# An antibody Fv against urease subunit gamma

The binder covered a mostly helical surface of urease subunit gamma from Yersinia frederiksenii, centred on the end of one helix and the loop that follows it. All structures and outcomes here were predicted computationally, and none was tested at the bench.

Target sequence: MQLTPREVEKLMIYTLSDVAFKRKARGLKLNYPEAVSIITVTAMEGARDGKSVEDVMKEASKVLTKDDVMDGVADLIPNVQVEAIFTDGSRLVTVHDPIK

Starting design: VH: QVQLVESGGGVVRPGRSLRLSCAASGFTVSSYLMNWVRQAPGKGLEWVAYIASDGDNKYYRDSVKGRFTISRDDSKNTLYLQMNSLRTEDTAVYYCARLGGDPDYVLSPPRGMDVWGLGTTVTVSS VL: DIVMTQSPLSLSVTPGEPASISCRSSQSLLTFLGDMFLDWYLQKPGHSPQLLIYLGSNRASGVPDRFSGSGSGTEYTLKISRVEAEDVGVYYCMQILLKPPTFGQGTKLEIK

A model of the two together, with the target as the first chain:
């Protein structure tokens, strides 16, 4: 089986977000890739659910707080850029300062 | 045998403080995420706060943030809820509860609040 | 906050008959790999709550197999295949996906 690099990236992001949500629910602090995966998946799934760009950006910026992540991780993520599929097509969404 | 026992409830006037204790036996409190959950008379369950196993990751419901402080003393294997500036709407039975899972298994999922205390009653009235 | 809405708020069941309790969430509690971030609790009269089902469908230790959980998206169901007298109490769903964790308002189960 051969996947494009983009297909591999999406598979990794979705799989990692599932692990990260379980760790978050146990109160374990997330590392950098775990935090990015949750923010990214929240935005991507919000778009596929038919939410507006504004609502997707708002929700993705609320899914994590600084207490959910290891020290320094929030500072490493000034924004997350996500290509998300909305009902009217693909758009690039930038989630600014997503961990407060 | 695994057990949680709350204490420290009472009748107080608005604006006063109480500290609830939750003594654990049969397991180590610092290995688990611990919760406080309350239930007003005749009402449903309401989550109040948690403290994660690291002792630093804490979260509070908005209506108690700034007034309540969750903490624990690992040497006494005891969870606490310091409740300041109490209001009549804080009147409830307060339960402590352990979030289940296997602390020795890296990929253990959250297995729900599998151990609950008996509850301690807080009444805030003028 | 994720709002959890239970239905019915009360039901009365003849012993030996099935019962079904629904819980609707204001947003999906399902992750990509199919995990349901929802737990079910029973509070018997005069007692502390007890865990029945975690992560949508997993029975807690000691819970009889007549209890089962299922769901997808925003709709979740607790089923009791044959209600017994000891099943009387208030049933709560609780989401654990996003902070703060939130409960449904409860469903009271009584015996006819």

Binder residues carry HC (heavy chain) or LC (light chain), and all others belong to the target. Numbering is sequential along each chain.

In the starting model, CDR-L1 lay along the helix at Tyr14, Asp18, Phe21 and Lys22. CDR-H3 covered its end at Ala25 and Arg26, while CDR-H2 met Gly27 in the loop and nearby Asp67. CDR-L3 hydrogen-bonded to Lys24 and formed a salt bridge with Asp68. Each trial was built on and compared with the template, the best design up to that point.

## The helix end and adjoining loop

Trial 1 combined HC Y105T with LC L98F and ranked higher. In CDR-H3, HC Tyr105 had only grazed Arg26, whereas the threonine hydrogen-bonded to it through its own backbone. In CDR-L3, LC Leu98 had brushed Phe21, Lys24 and Val63, and the larger phenylalanine settled against Val63. The pose also shifted: HC Tyr50, HC Asp54 and HC Tyr59 engaged Gly27, Leu28 and Asp67 respectively, while HC Ala52 left Gly27 and HC Asn57 lost its bonds to the target backbone. Neither mutation could be credited alone, and both entered the template.

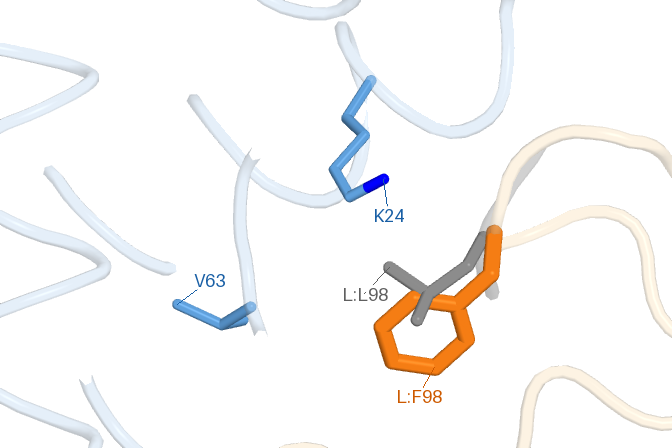
LC L98F near target Lys24 and Val63, with the old binder laid onto the new pose, the old side chain gray, the new one orange and target residues blue. Dashes in these pictures mark polar contacts in a single prediction; the discussion ignores those that don't recur across predictions.

Trial 2, HC Y59N/P109W, was predicted to impair binding severely. HC Tyr59 had rested against Asp67 and hydrogen-bonded to it, and HC Pro109 had lain against Lys22. The variant could not be placed reliably, so its contacts were unknown. Lost reach in CDR-H2 or added bulk in CDR-H3 could each have been responsible, and the pair was dropped.

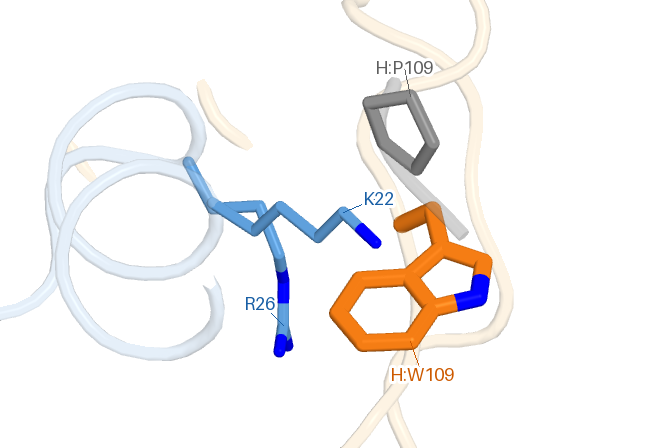
HC P109W with target Lys22 and Arg26.

With HC N57Y in trial 3, the modelled interaction got weaker. This CDR-H2 asparagine had touched Lys29, and tyrosine reached Leu28 as well. However, HC Asp54 lost its own contact with Leu28, suggesting that the ring displaced a neighbour. Asparagine stayed.

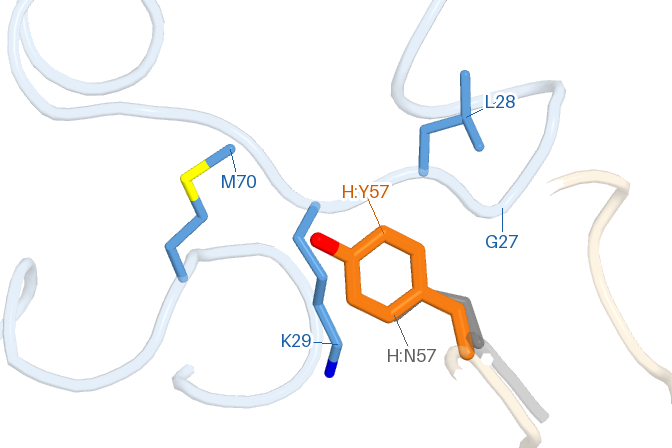
HC N57Y beside target Gly27, Leu28, Lys29 and Met70.

## CDR-L1 along the helix

Trial 4, LC F37Y, was predicted to improve binding. Both rings lay against Ala25, and the added hydroxyl made no new bond to the target, so the contacts did not explain the gain. The mutation was carried forward.

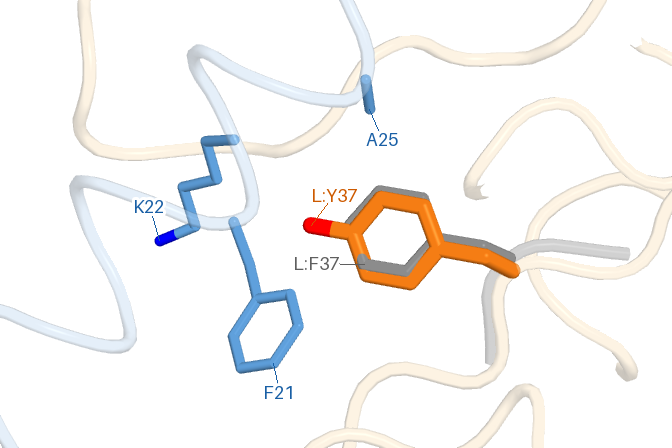
LC F37Y with target Phe21, Lys22 and Ala25.

In trial 5, LC L33S ranked slightly higher. Leucine had pressed a nonpolar side chain against the charged Asp18. Serine kept the contact and added a hydrogen bond, plausibly a better match for a carboxylate. It joined the template.

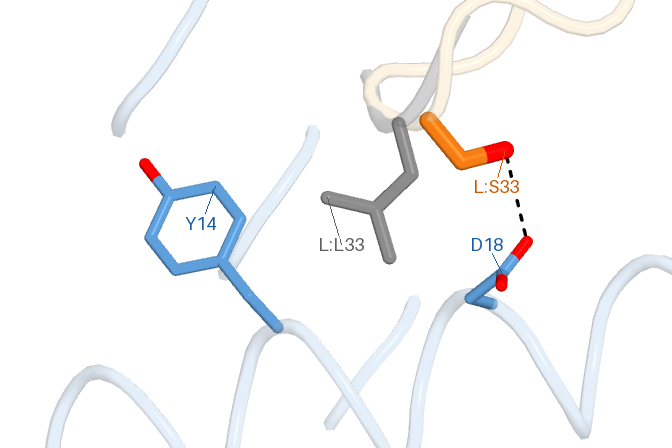
LC L33S near target Tyr14 and Asp18.

Trial 6, LC S33Q, left the ranking about level. Glutamine still touched Asp18, but its longer side chain bonded to the backbone of Tyr14 instead. One polar contact seemed to substitute for another, and serine was retained.

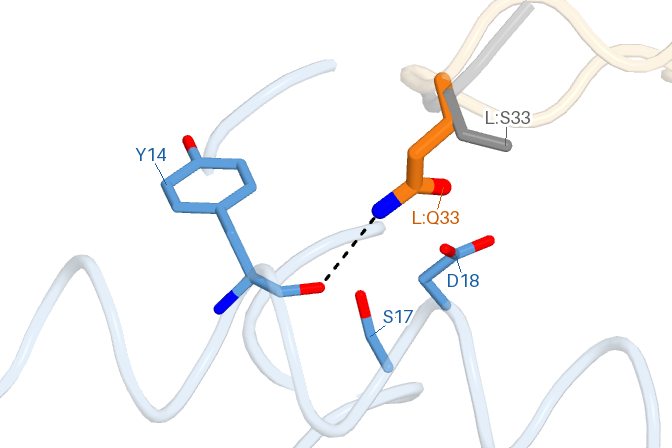
LC S33Q with target Tyr14, Ser17 and Asp18.

## The Gly27 loop and Phe21

HC D54Y, in trial 7, was predicted to diminish binding. The CDR-H2 aspartate had sat against Leu28, whereas tyrosine found no lasting partner, and HC Tyr59 lost its hydrogen bond to Asp67. New CDR-H3 contacts with Arg23 and Arg26 apparently did not compensate. The template was unchanged.

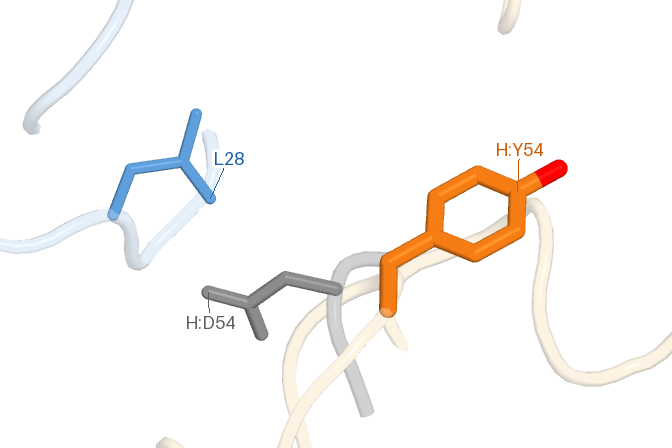
HC D54Y beside target Leu28.

Trial 8 introduced HC A52Q and ranked lower. Alanine lay against Gly27 in the template. Glutamine bonded to the backbone of Arg26 and Gly27 and touched Leu28, but HC Leu33, HC Tyr50 and HC Asp54 lost their packing on those same residues. The longer side chain probably bought its hydrogen bonds at the cost of a close fit, and alanine was kept.

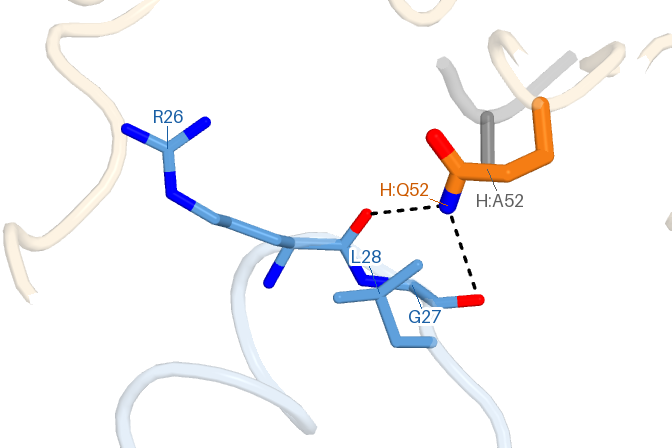
HC A52Q with target Arg26, Gly27 and Leu28.

Trial 9 paired HC T105N with LC T31G, and the modelled interaction weakened. HC Thr105 only skimmed Arg26 in this template, as did its replacement. LC Thr31 had leaned on Phe21, while glycine held no stable contact. That pointed to the light chain, although this trial could not separate the mutations. Neither was adopted.

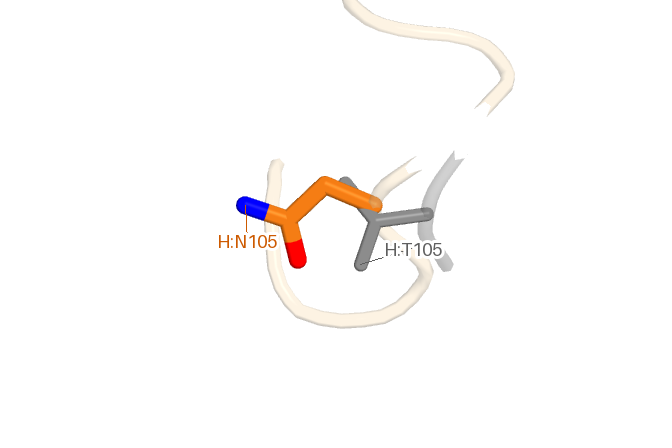
HC T105N, with no target residue near enough to be drawn.

In trial 10, HC N57K was predicted to impair binding. Lysine touched Lys29 as asparagine had, but HC Asp54 again came away from Leu28. Either its length or a positive charge beside Lys29 could have been unfavorable, and it was set aside.

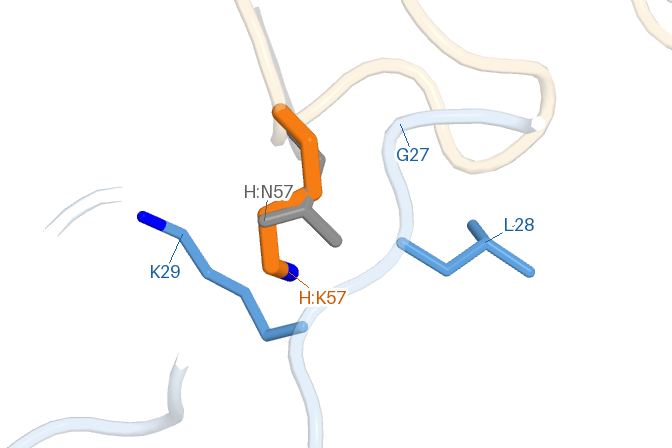
HC N57K near target Gly27, Leu28 and Lys29.

Trial 11 made LC T31G alone, which ranked lower. Without a side chain, the position barely reached Phe21. LC Phe32 moved onto Ser17 and Phe21 and away from Glu45, and LC Ser33 lost its packing on Asp18. Threonine, which was retained, thus appeared to position CDR-L1, and its removal could account for the drop in trial 9.

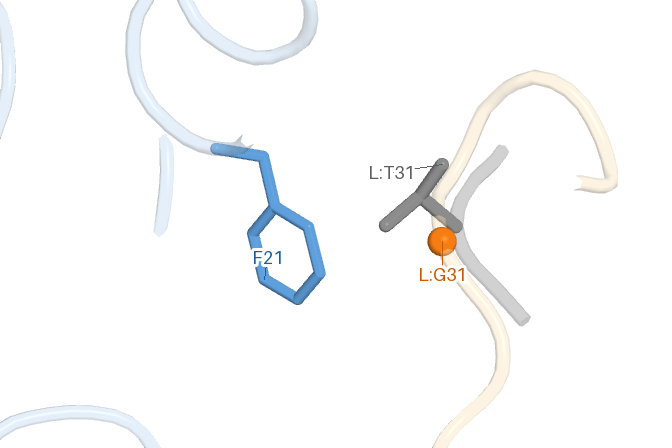
LC T31G beside target Phe21.

The modelled interaction also got weaker with HC N57E in trial 12. Glutamate kept the Lys29 contact, yet HC Asp54 once more lost Leu28. Aromatic, positive and negative replacements had now all shared this loss, making size a likelier cause than charge. Asparagine remained.

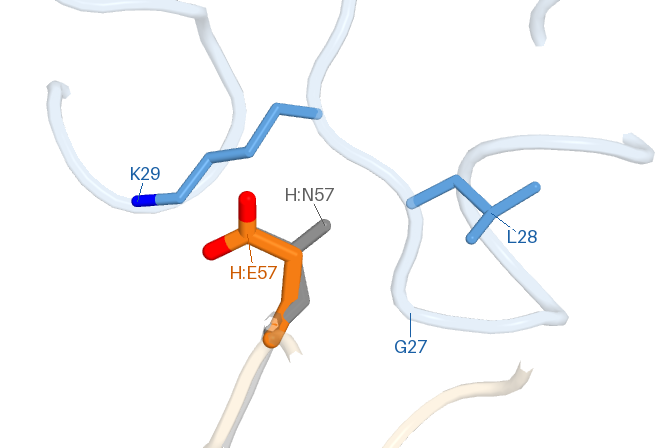
HC N57E with target Gly27, Leu28 and Lys29.

## Around Lys24, Arg26 and Gly27

Trial 13, HC D102F, made little difference to predicted binding. The CDR-H3 aspartate had scarcely met Arg26, and phenylalanine bonded to it through the binder backbone, with no packing from the ring. Gains and losses elsewhere appeared to cancel, and the template stood.

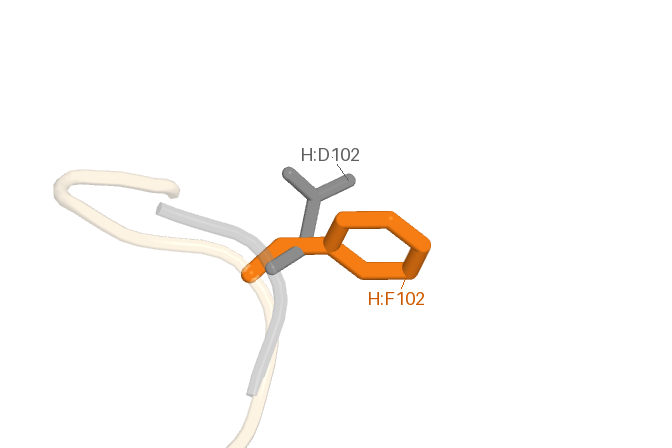
HC D102F, with no target residue within drawing range.

In trial 14, LC L97W ranked far lower. This CDR-L3 position kept its backbone hydrogen bond to Lys24, and the indole added packing against Phe21, Lys24 and Ala25. Meanwhile LC Ser33 lost Asp18 entirely, and HC Leu107 lost its backbone bond to Lys22. The bulky ring may have disturbed how both chains sat on the helix, and it was discarded.

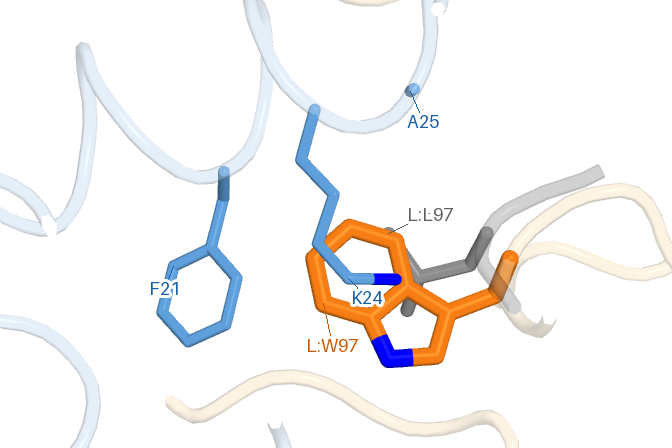
LC L97W against target Phe21, Lys24 and Ala25.

Trial 15, HC Y50T, was predicted to diminish binding. The CDR-H2 tyrosine had covered Gly27, where the absence of a side chain lets a ring approach the backbone. Threonine seemed too short to do so. HC Tyr59 moved onto Gly27 and gave up Asp67, so filling one gap apparently opened another. Tyrosine was kept.

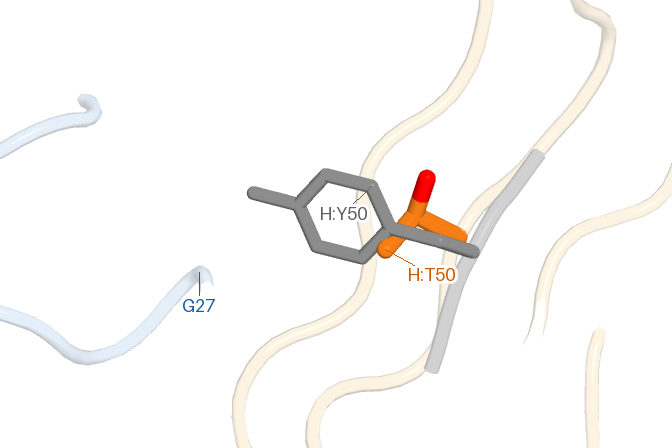
HC Y50T near target Gly27.

## The helix face from Ala25 to Tyr14

Trial 16, LC Y37F, ranked about the same as the template. Either ring rested on Ala25. Because this reversed trial 4 without a clear penalty, it cast doubt on how much the hydroxyl contributed, at least in this template. Tyrosine stayed.

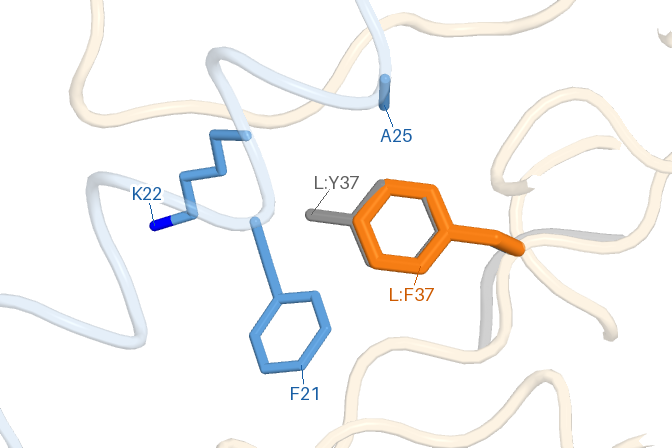
LC Y37F with target Phe21, Lys22 and Ala25.

With HC P110W and LC L97Q in trial 17, the modelled interaction became much weaker. HC Pro110 had fitted against Ala25 and Arg26, while tryptophan reached only Ala25, and neighbouring HC Leu107 and HC Ser108 lost their backbone bonds to Lys22 and Arg26. LC Gln97 preserved the backbone bond to Lys24. Distortion of CDR-H3 was a plausible cause, but neither mutation was isolated, and both were dropped.

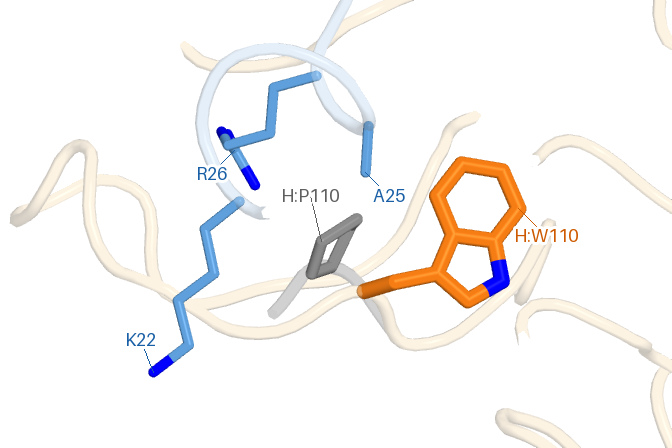
HC P110W beside target Lys22, Ala25 and Arg26.

Trial 18, LC F32W, left predicted binding essentially unchanged. The CDR-L1 phenylalanine had nestled against Tyr14, Val41 and Glu45. Tryptophan kept these partners, touched Asp18 and hydrogen-bonded to Ser17, while LC Ser33 lost its packing on Asp18. The site seemed to accept a larger ring without rewarding it, so phenylalanine remained.

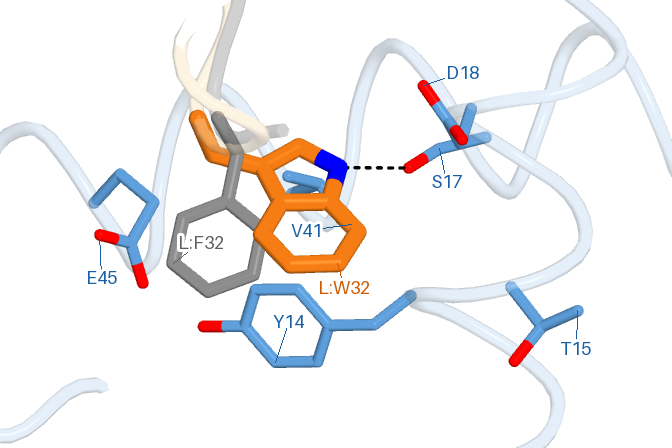
LC F32W among target Tyr14, Ser17, Asp18, Val41 and Glu45.

## The whole interface

The best design was the template from trial 5, carrying HC Y105T and LC L33S/F37Y/L98F. It ranked far higher than the start, and its interface was predicted with confidence.

Final design: VH: QVQLVESGGGVVRPGRSLRLSCAASGFTVSSYLMNWVRQAPGKGLEWVAYIASDGDNKYYRDSVKGRFTISRDDSKNTLYLQMNSLRTEDTAVYYCARLGGDPDTVLSPPRGMDVWGLGTTVTVSS VL: DIVMTQSPLSLSVTPGEPASISCRSSQSLLTFSGDMYLDWYLQKPGHSPQLLIYLGSNRASGVPDRFSGSGSGTEYTLKISRVEAEDVGVYYCMQILFKPPTFGQGTKLEIK

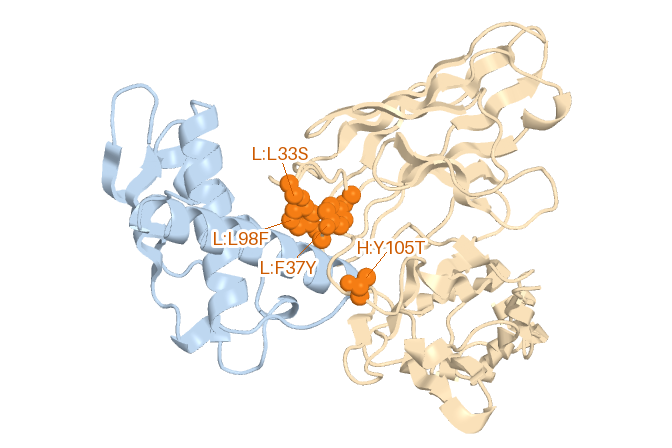
The whole final complex, with the target pale blue, the binder pale orange and side chains that differ from the start as orange spheres.

Along the helix, the predictions favored a side chain against Phe21, as LC Thr31 supplied, and slightly preferred a polar hydrogen-bond donor such as LC Ser33 beside Asp18. Either aromatic tried at LC positions 32 and 37 served. At the helix end, they favored keeping HC Pro109, HC Pro110 and LC Leu97, along with the binder's backbone bonds to Lys22, Lys24 and Arg26. HC Thr105 and LC Phe98, the latter against Val63, were favored as a pair. The salt bridge from LC Lys99 to Asp68 persisted but was never probed.

Around the Gly27 loop, the predictions favored a close fit: a ring at HC Tyr50, compact side chains at HC Ala52, HC Asp54 and HC Asn57, and HC Tyr59 reaching Asp67. They argued against enlarging those compact residues, trimming HC Tyr50 or LC Thr31, or placing tryptophan at LC position 97. Both double mutants that replaced a CDR-H3 proline with tryptophan also ranked far lower. Extra contacts at one position tended not to help when neighbouring residues lost theirs.